User: The target is a FecR family protein from Chromobacteriaceae: MKRKEYGGVRAGWLCWLCLLLVPAAMAEEAGIGTVKTVSGNVQIKRGTQAVPAVPGQTLQVADQVQTGAASAVGIMLRDKTMLSAGAMSLLQLDKFNFDNKTQQGALQATLKKGRLGVISGAIAKHSPESVQFRTSTMTLGVRGTEFIIEAQDRGDTP

The starting design is an 85-residue minibinder: GYEIFIEVGGRNYTLPLHGVTLEEMRLKMRAFLRRILEDLGTSEADIQRYERELDEVFLKYRYASLDRAFTYALHFMVKAIQAAN

Folding the sequences together gives this model.
């Protein structure tokens, strides 16, 4: 049973090795949803960085999703909300939390310009007041199905 | 069922649409739109125009599913509110 005590090396050191893999785990823990489809020019802006969107890419709170001309992006959030941004859109993912066990959560997103299609997810079905889609002039929350939001070029000066 | 929450012009508006027929949906959404446009100060002529246009959306989608009628009617209503604001 000497090897079992030094086999604690596997258990203890495996926990240490899992610690060495923390960066991947931390990145996965931060995700609120996934890019599902990309057409044309789509950028994800995160802090000071902007990268082209690709299917499978994980999204985080405060990400901005920008589409160019003749472009579109499909996103699925962890509560199964589907977001579809059309051409010339700028979408900011302001707030997201979701407890899969209770179906409770909150979703806030701001459409600064363009067109956004939404298919309601579990948060909206459980508590539609916990979902807010904002433009410069109004806030919209909808339960039960698909809806479309449009925003003019935002109130930031052209 | 459906439920609409709108915040515009510093006011909050809610419309529950549970178990409604297409005609009930039309009437409730039409009244909801009028209430918001009145609060925004939209002229009566423009309100009546928007109401007629909403009725036309429901006529166009009268054989569609309730979901599809709701989607297009809501899209029109949001655009009308944004234009009036």
């Amino acid at each position: 049973m000497k090897r079992k005590e030094y086999g604690g090396v596997r258990a203890g050191w495996l926990c240490w090795l899992c610690l060495l893999l923390v960066p991947a785990a931390m990145a996965e823990e931060a995700g609120i949803g996934t890019v599902k489809t990309v057409s044309g020019n789509v950028q994800i802006k995160r802090g000071t960085q902007a990268v082209p969107a690709v299917p499978g890419q994980t999204l985080q709170v405060a990400d901005q999703v920008q589409t160019g001309a003749a472009s579109a992006v499909g996103i699925m959030l962890r509560d199964k909300t589907m977001l579809s941004a059309g051409a010339m859109s700028l979408l900011q993912l302001d707030k997201f939390n979701f407890d899969n066990k209770t179906q409770q959560g909150a979703l806030q997103a701001t459409l600064k310009k363009g067109r956004l299609g939404v298919i309601s997810g579990a948060i909206a079905k459980h508590s539609p007041e916990s979902v807010q889609f904002r433009t410069s002039t109004m806030t919209l929350g909808v339960r039960g199905t698909e809806f479309i939001i449009e925003a003019q070029d935002r109130g930031d000066t052209p | 069922g459906y439920e609409i929450f709108i915040e515009v012009g510093g006011r909050n508006y809610t419309l529950p649409l549970h178990g409604v027929t297409l005609e009930e949906m039309r009437l409730k959404m039409r009244a909801f739109l009028r209430r918001i446009l009145e609060d925004l100060g939209t002229s009566e002529a423009d309100i009546q125009r928007y109401e007629r246009e909403l009725d036309e959306v429901f006529l166009k989608y009268r054989y569609a599913s309730l979901d599809r009628a709701f989607t297009y009617a809501l899209h029109f209503m949001v655009k009308a509110i944004q234009a009036a604001n």

Where do they meet?

Advisor: The binder's first strand pairs with a target strand, with backbone hydrogen bonds from Glu3, Phe5 and Glu7 to target Arg143, Gly141 and Thr139. Its third helix covers a largely hydrophobic patch that includes target Met138, Leu140, Val142, Phe147 and Ile148. All structures and outcomes here are computed, and none is confirmed by experiment.

User: Binder Phe70 rests on target Val142 and Thr145, and Val78 on target Met138 and Leu140. Is predicted binding worse or better with Phe70Leu/Val78Ile?

Advisor: Far worse. Ile78 keeps the same partners, but Leu70 no longer reaches target Val142. Losing the large ring is the likely cost, though the two substitutions can't be separated.

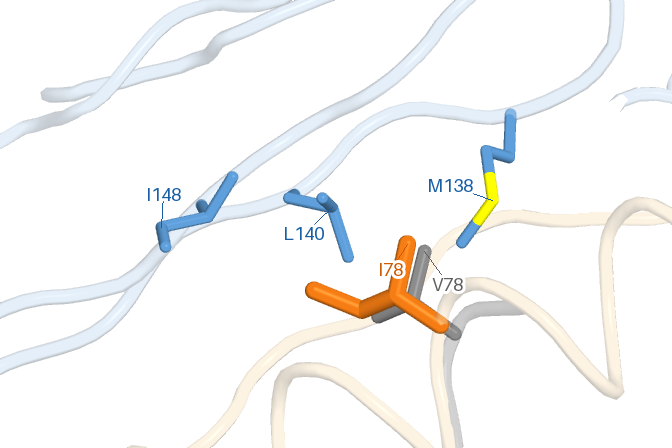
Val78Ile beside target Met138, Leu140 and Ile148, with the old side chain gray, the new one orange and target residues blue. In every panel, a dashed line is a polar contact in that particular model; only those that persist from model to model count as bonds in the text.

User: Binder Tyr2 lies against target Thr145, and Thr71 hydrogen-bonds to the backbone of target Glu146. Does Tyr2Asn/Thr71Val do anything to binding?

Advisor: Yes, it is predicted to strengthen it, and this becomes the best design so far. Asn2 only grazes the target, while Val71 gives up the hydrogen bond and nestles against target Glu146, Phe147 and Ile148. A methyl probably suits that patch better than a hydroxyl.

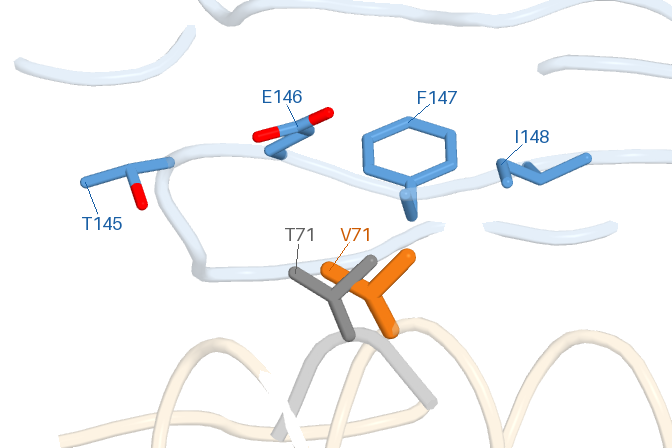
Thr71Val beside target Thr145, Glu146, Phe147 and Ile148.

User: Binder His75 touches target Ile148 and hydrogen-bonds to Glu150, while binder Asn85 touches target Thr137. Does His75Leu/Asn85Gln reduce binding?

Advisor: No, predicted binding increases, and both substitutions carry forward. Leu75 sits on target Ile148 and Ile149, Gln85 hydrogen-bonds to target Thr137, and binder Lys79 gains a salt bridge to target Glu150. Hydrophobic packing and the new polar links may all contribute.

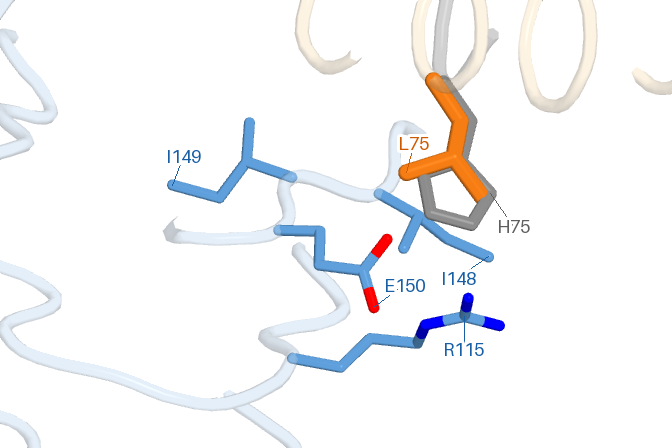
His75Leu among target Arg115, Ile148, Ile149 and Glu150.

User: Binder Glu3 forms a salt bridge with target Arg143, and Ile6 contacts target Met138 and Leu140. What would you expect from Glu3Asn/Ile6Val?

Advisor: Expect weaker binding. Asn3 keeps the backbone pairing but has no charge for the salt bridge, and the shorter Val6 loses target Leu140. Either loss could explain it.

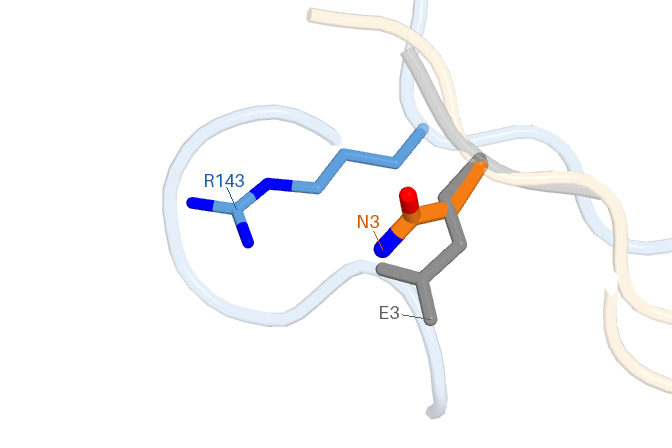
Glu3Asn opposite target Arg143.

User: Binder Ile4 just brushes target Leu140 and Gly141, and Val71 now leans on target Glu146 and Ile148. Is Ile4Gln/Val71Ile likely to make the binder stickier?

Advisor: No, it is predicted to be less sticky. Ile71 keeps those partners, but binder Glu3 loses its backbone bond, and Ile6 and Phe70 lose target Met138 and Val142, respectively. A polar residue in the strand or extra bulk on the helix may shift the fit.

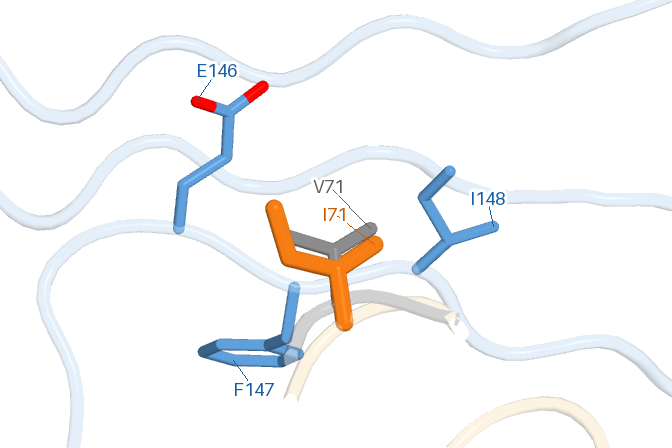
Val71Ile beside target Glu146, Phe147 and Ile148.

User: Binder Gln82 touches target Met138 and hydrogen-bonds to Thr135 and the Glu150 backbone, while binder Glu3 has its salt bridge. Would Glu3Phe/Gln82Leu be preferred over the best design so far?

Advisor: No, it is predicted to bind far worse. Phe3 lies against target Arg143 and Leu82 against target Met138, but neither side chain can make the old polar bonds, which probably accounts for the drop.

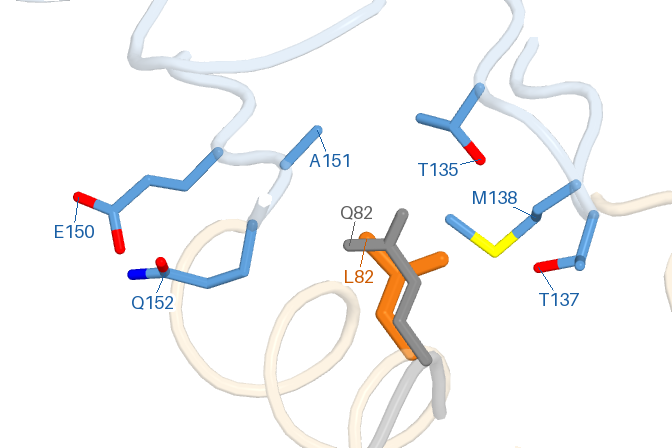
Gln82Leu near target Thr135, Met138 and Glu150.

User: Binder Leu75 covers target Ile148 and Ile149, and Glu3 pairs with target Arg143. Is modelled binding worse or better with Glu3Arg/Leu75Phe?

Advisor: Worse. Arg3 replaces the salt bridge with a positive charge opposite another arginine, a plausible penalty. Phe75 keeps target Ile148 but trades Ile149 for Arg115 and Glu150, so the ring may also fit less well.

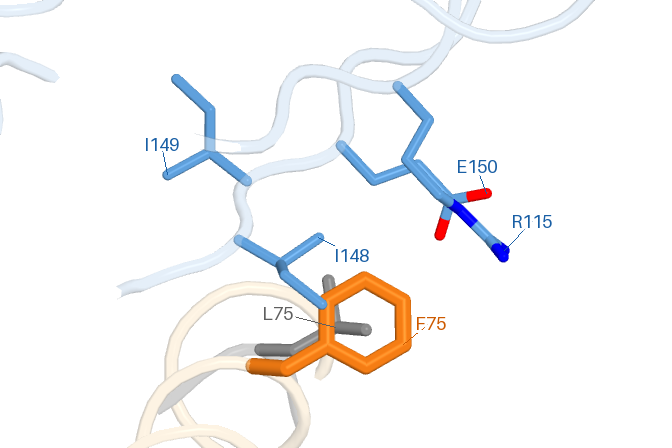
Leu75Phe among target Arg115, Ile148, Ile149 and Glu150.

User: Binder Glu7 holds target Thr139 through the backbone, and Gln82 bonds to target Thr135 and Glu150. Does Glu7Trp/Gln82Ser do anything to binding?

Advisor: Not really. The prediction is about the same, so neither is kept. Trp7 retains the backbone bond and adds packing on target Thr139, while Ser82 hardly reaches the target. Either the Gln82 bonds are dispensable or tryptophan offsets their loss.

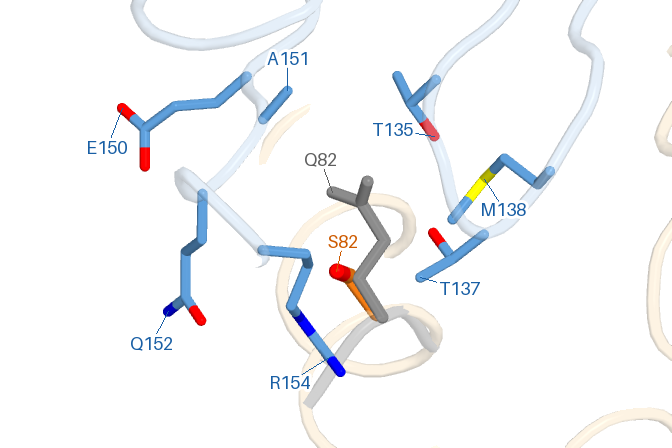
Gln82Ser near target Thr135, Thr137, Met138 and Glu150.

User: Binder Phe70 sits on target Val142, and Gln82 has those same bonds. Does Phe70Val/Gln82Thr reduce binding?

Advisor: Yes, predicted binding falls sharply. The complex is too uncertain to read contacts from. Since serine is tolerated at 82 in the previous step, I suspect the loss of Phe70.

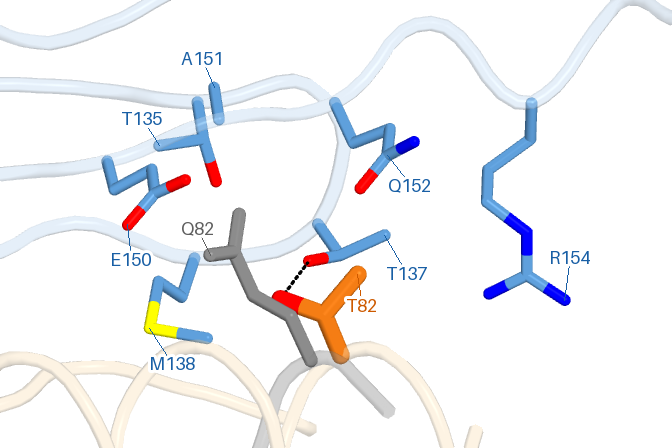
Gln82Thr near target Thr135, Met138 and Glu150.

User: Binder Glu38, in the first helix, has no lasting target contact, and Leu75 lies on target Ile148 and Ile149. What would you expect from Glu38Lys/Leu75Lys?

Advisor: Expect much weaker binding. Lys75 gains a salt bridge to target Glu150, but loses Ile149 and comes close to the positive Arg115. Repulsion and poorer hydrophobic packing probably outweigh the gain. Lys38 still has no stable contact, though an indirect effect is possible.

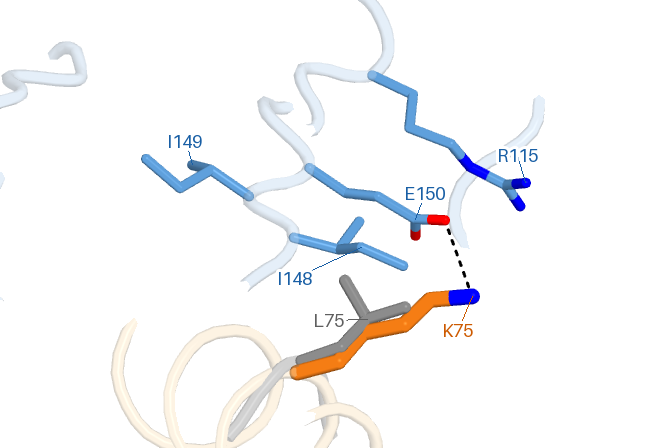
Leu75Lys among target Arg115, Ile148, Ile149 and Glu150.

User: Binder Val8 touches target Met138, while Pro16, in the binder's second strand, has no regular target partner. Is Val8Thr/Pro16Val likely to make it stickier?

Advisor: Yes, it is predicted to be stickier, and both carry forward. Thr8 keeps target Met138 and adds a hydrogen bond to the Thr137 backbone, although binder Gln85 loses its own bond to that residue. Threonine plausibly helps by offering valine's shape with a hydroxyl, and Val16 might steady the binder's sheet.

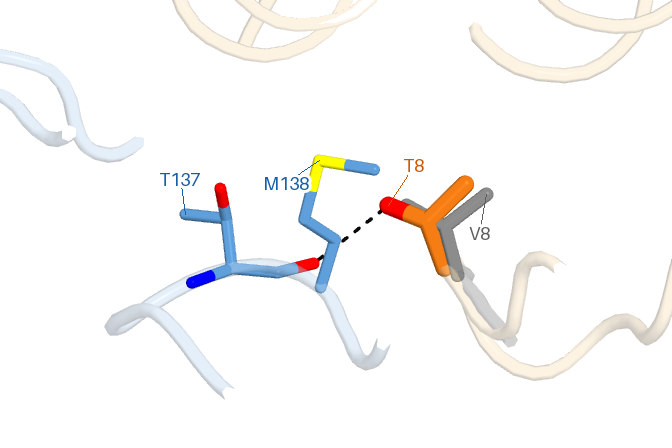
Val8Thr beside target Thr137 and Met138.

User: Binder Ile6 contacts target Met138 and Leu140, and Thr8 has its new bond. Would Ile6Tyr/Thr8Ile be preferred over the best design so far?

Advisor: No, its computed binding is far weaker. Both positions keep their packing partners, but Ile8 cannot make that bond. Binder Leu74 also loses target Leu140, and Gln82 loses target Thr135, so the larger side chains may nudge the helix.

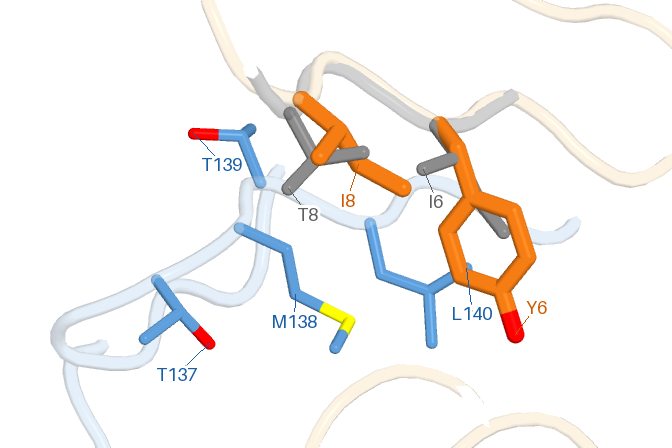
Ile6Tyr/Thr8Ile along target Thr137, Met138, Thr139 and Leu140.

User: Binder Glu3 and Phe5 pair with the backbone of target Arg143 and Gly141. Is predicted binding worse or better with Glu3Phe/Phe5Pro?

Advisor: Far worse. Pro5 retains a backbone bond to target Gly141, but Phe3 loses both the backbone bond and the salt bridge to target Arg143. Proline lacks an amide hydrogen and may distort the strand, compounding the lost charge.

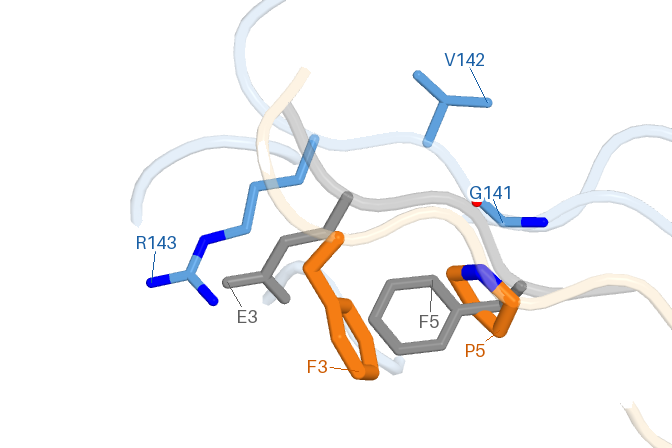
Glu3Phe/Phe5Pro along target Gly141, Val142 and Arg143.

User: Binder Asn2 skims target Arg143, Gly144 and Thr145, and Thr8 bonds to target Thr137. Does Asn2Tyr/Thr8Ile do anything to binding?

Advisor: Yes, it is predicted to weaken it. Tyr2 makes little contact, while Ile8 again loses the hydrogen bond, with the same losses at binder Leu74 and Gln82. The repetition points toward Thr8Ile without isolating it.

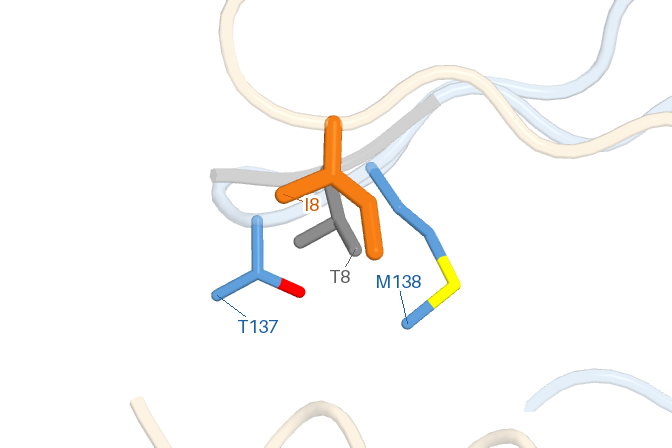
Thr8Ile beside target Thr137 and Met138.

User: Binder Phe5 lies over target Gly141, and Gln82 engages target Thr135, Met138 and Glu150. Does Phe5Thr/Gln82Asn reduce binding?

Advisor: No, predicted binding roughly holds, and the best design so far stays. Thr5 loses the packing but keeps the backbone bond. Asn82 still bonds to the target's Glu150 backbone, and trades Thr135 and Met138 for Thr137 and Gln152. Gains and losses may cancel.

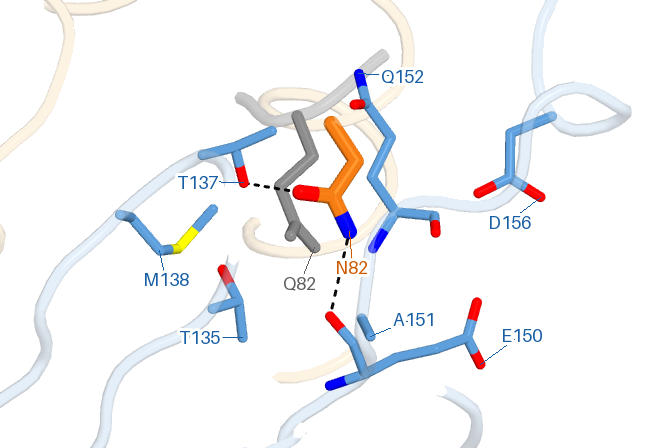
Gln82Asn near target Thr135, Thr137, Glu150 and Gln152.

User: Which design comes out best overall?

Advisor: The one carrying Tyr2Asn/Val8Thr/Pro16Val/Thr71Val/His75Leu/Asn85Gln, which has a confidently modelled interface and is predicted to bind far better than the start: GNEIFIETGGRNYTLVLHGVTLEEMRLKMRAFLRRILEDLGTSEADIQRYERELDEVFLKYRYASLDRAFVYALLFMVKAIQAAQ

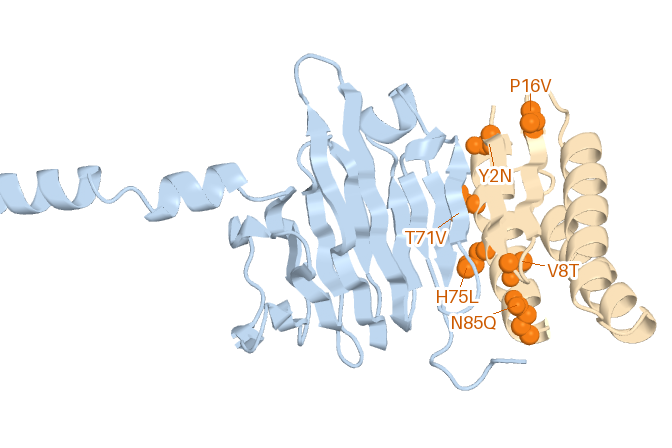
The whole final complex, with the target pale blue, the binder pale orange and side chains that differ from the start as orange spheres.

User: What does this target want from a binder?

Advisor: The predictions favor a paired strand backed by a hydrophobic helix, though each side-chain preference is inferred from substitutions made in pairs. On the binder's strand, positions 3, 5 and 7 supply backbone bonds. Glutamate is favored at 3 opposite target Arg143, isoleucine at 6 over target Met138 and Leu140, and threonine at 8 for the backbone of target Thr137.

On the helix, they favor phenylalanine at 70, compact valine at 71 and leucine at 75, with Leu74 and Val78 completing the hydrophobic face and Lys79 meeting target Glu150. Positions 5, 7 and 82 appear to allow some variety. The predictions argue against removing the negative charge at 3, putting proline in the paired strand, adding bulk at 6 and 8, shrinking Phe70, or placing a positive charge at 75 beside target Arg115.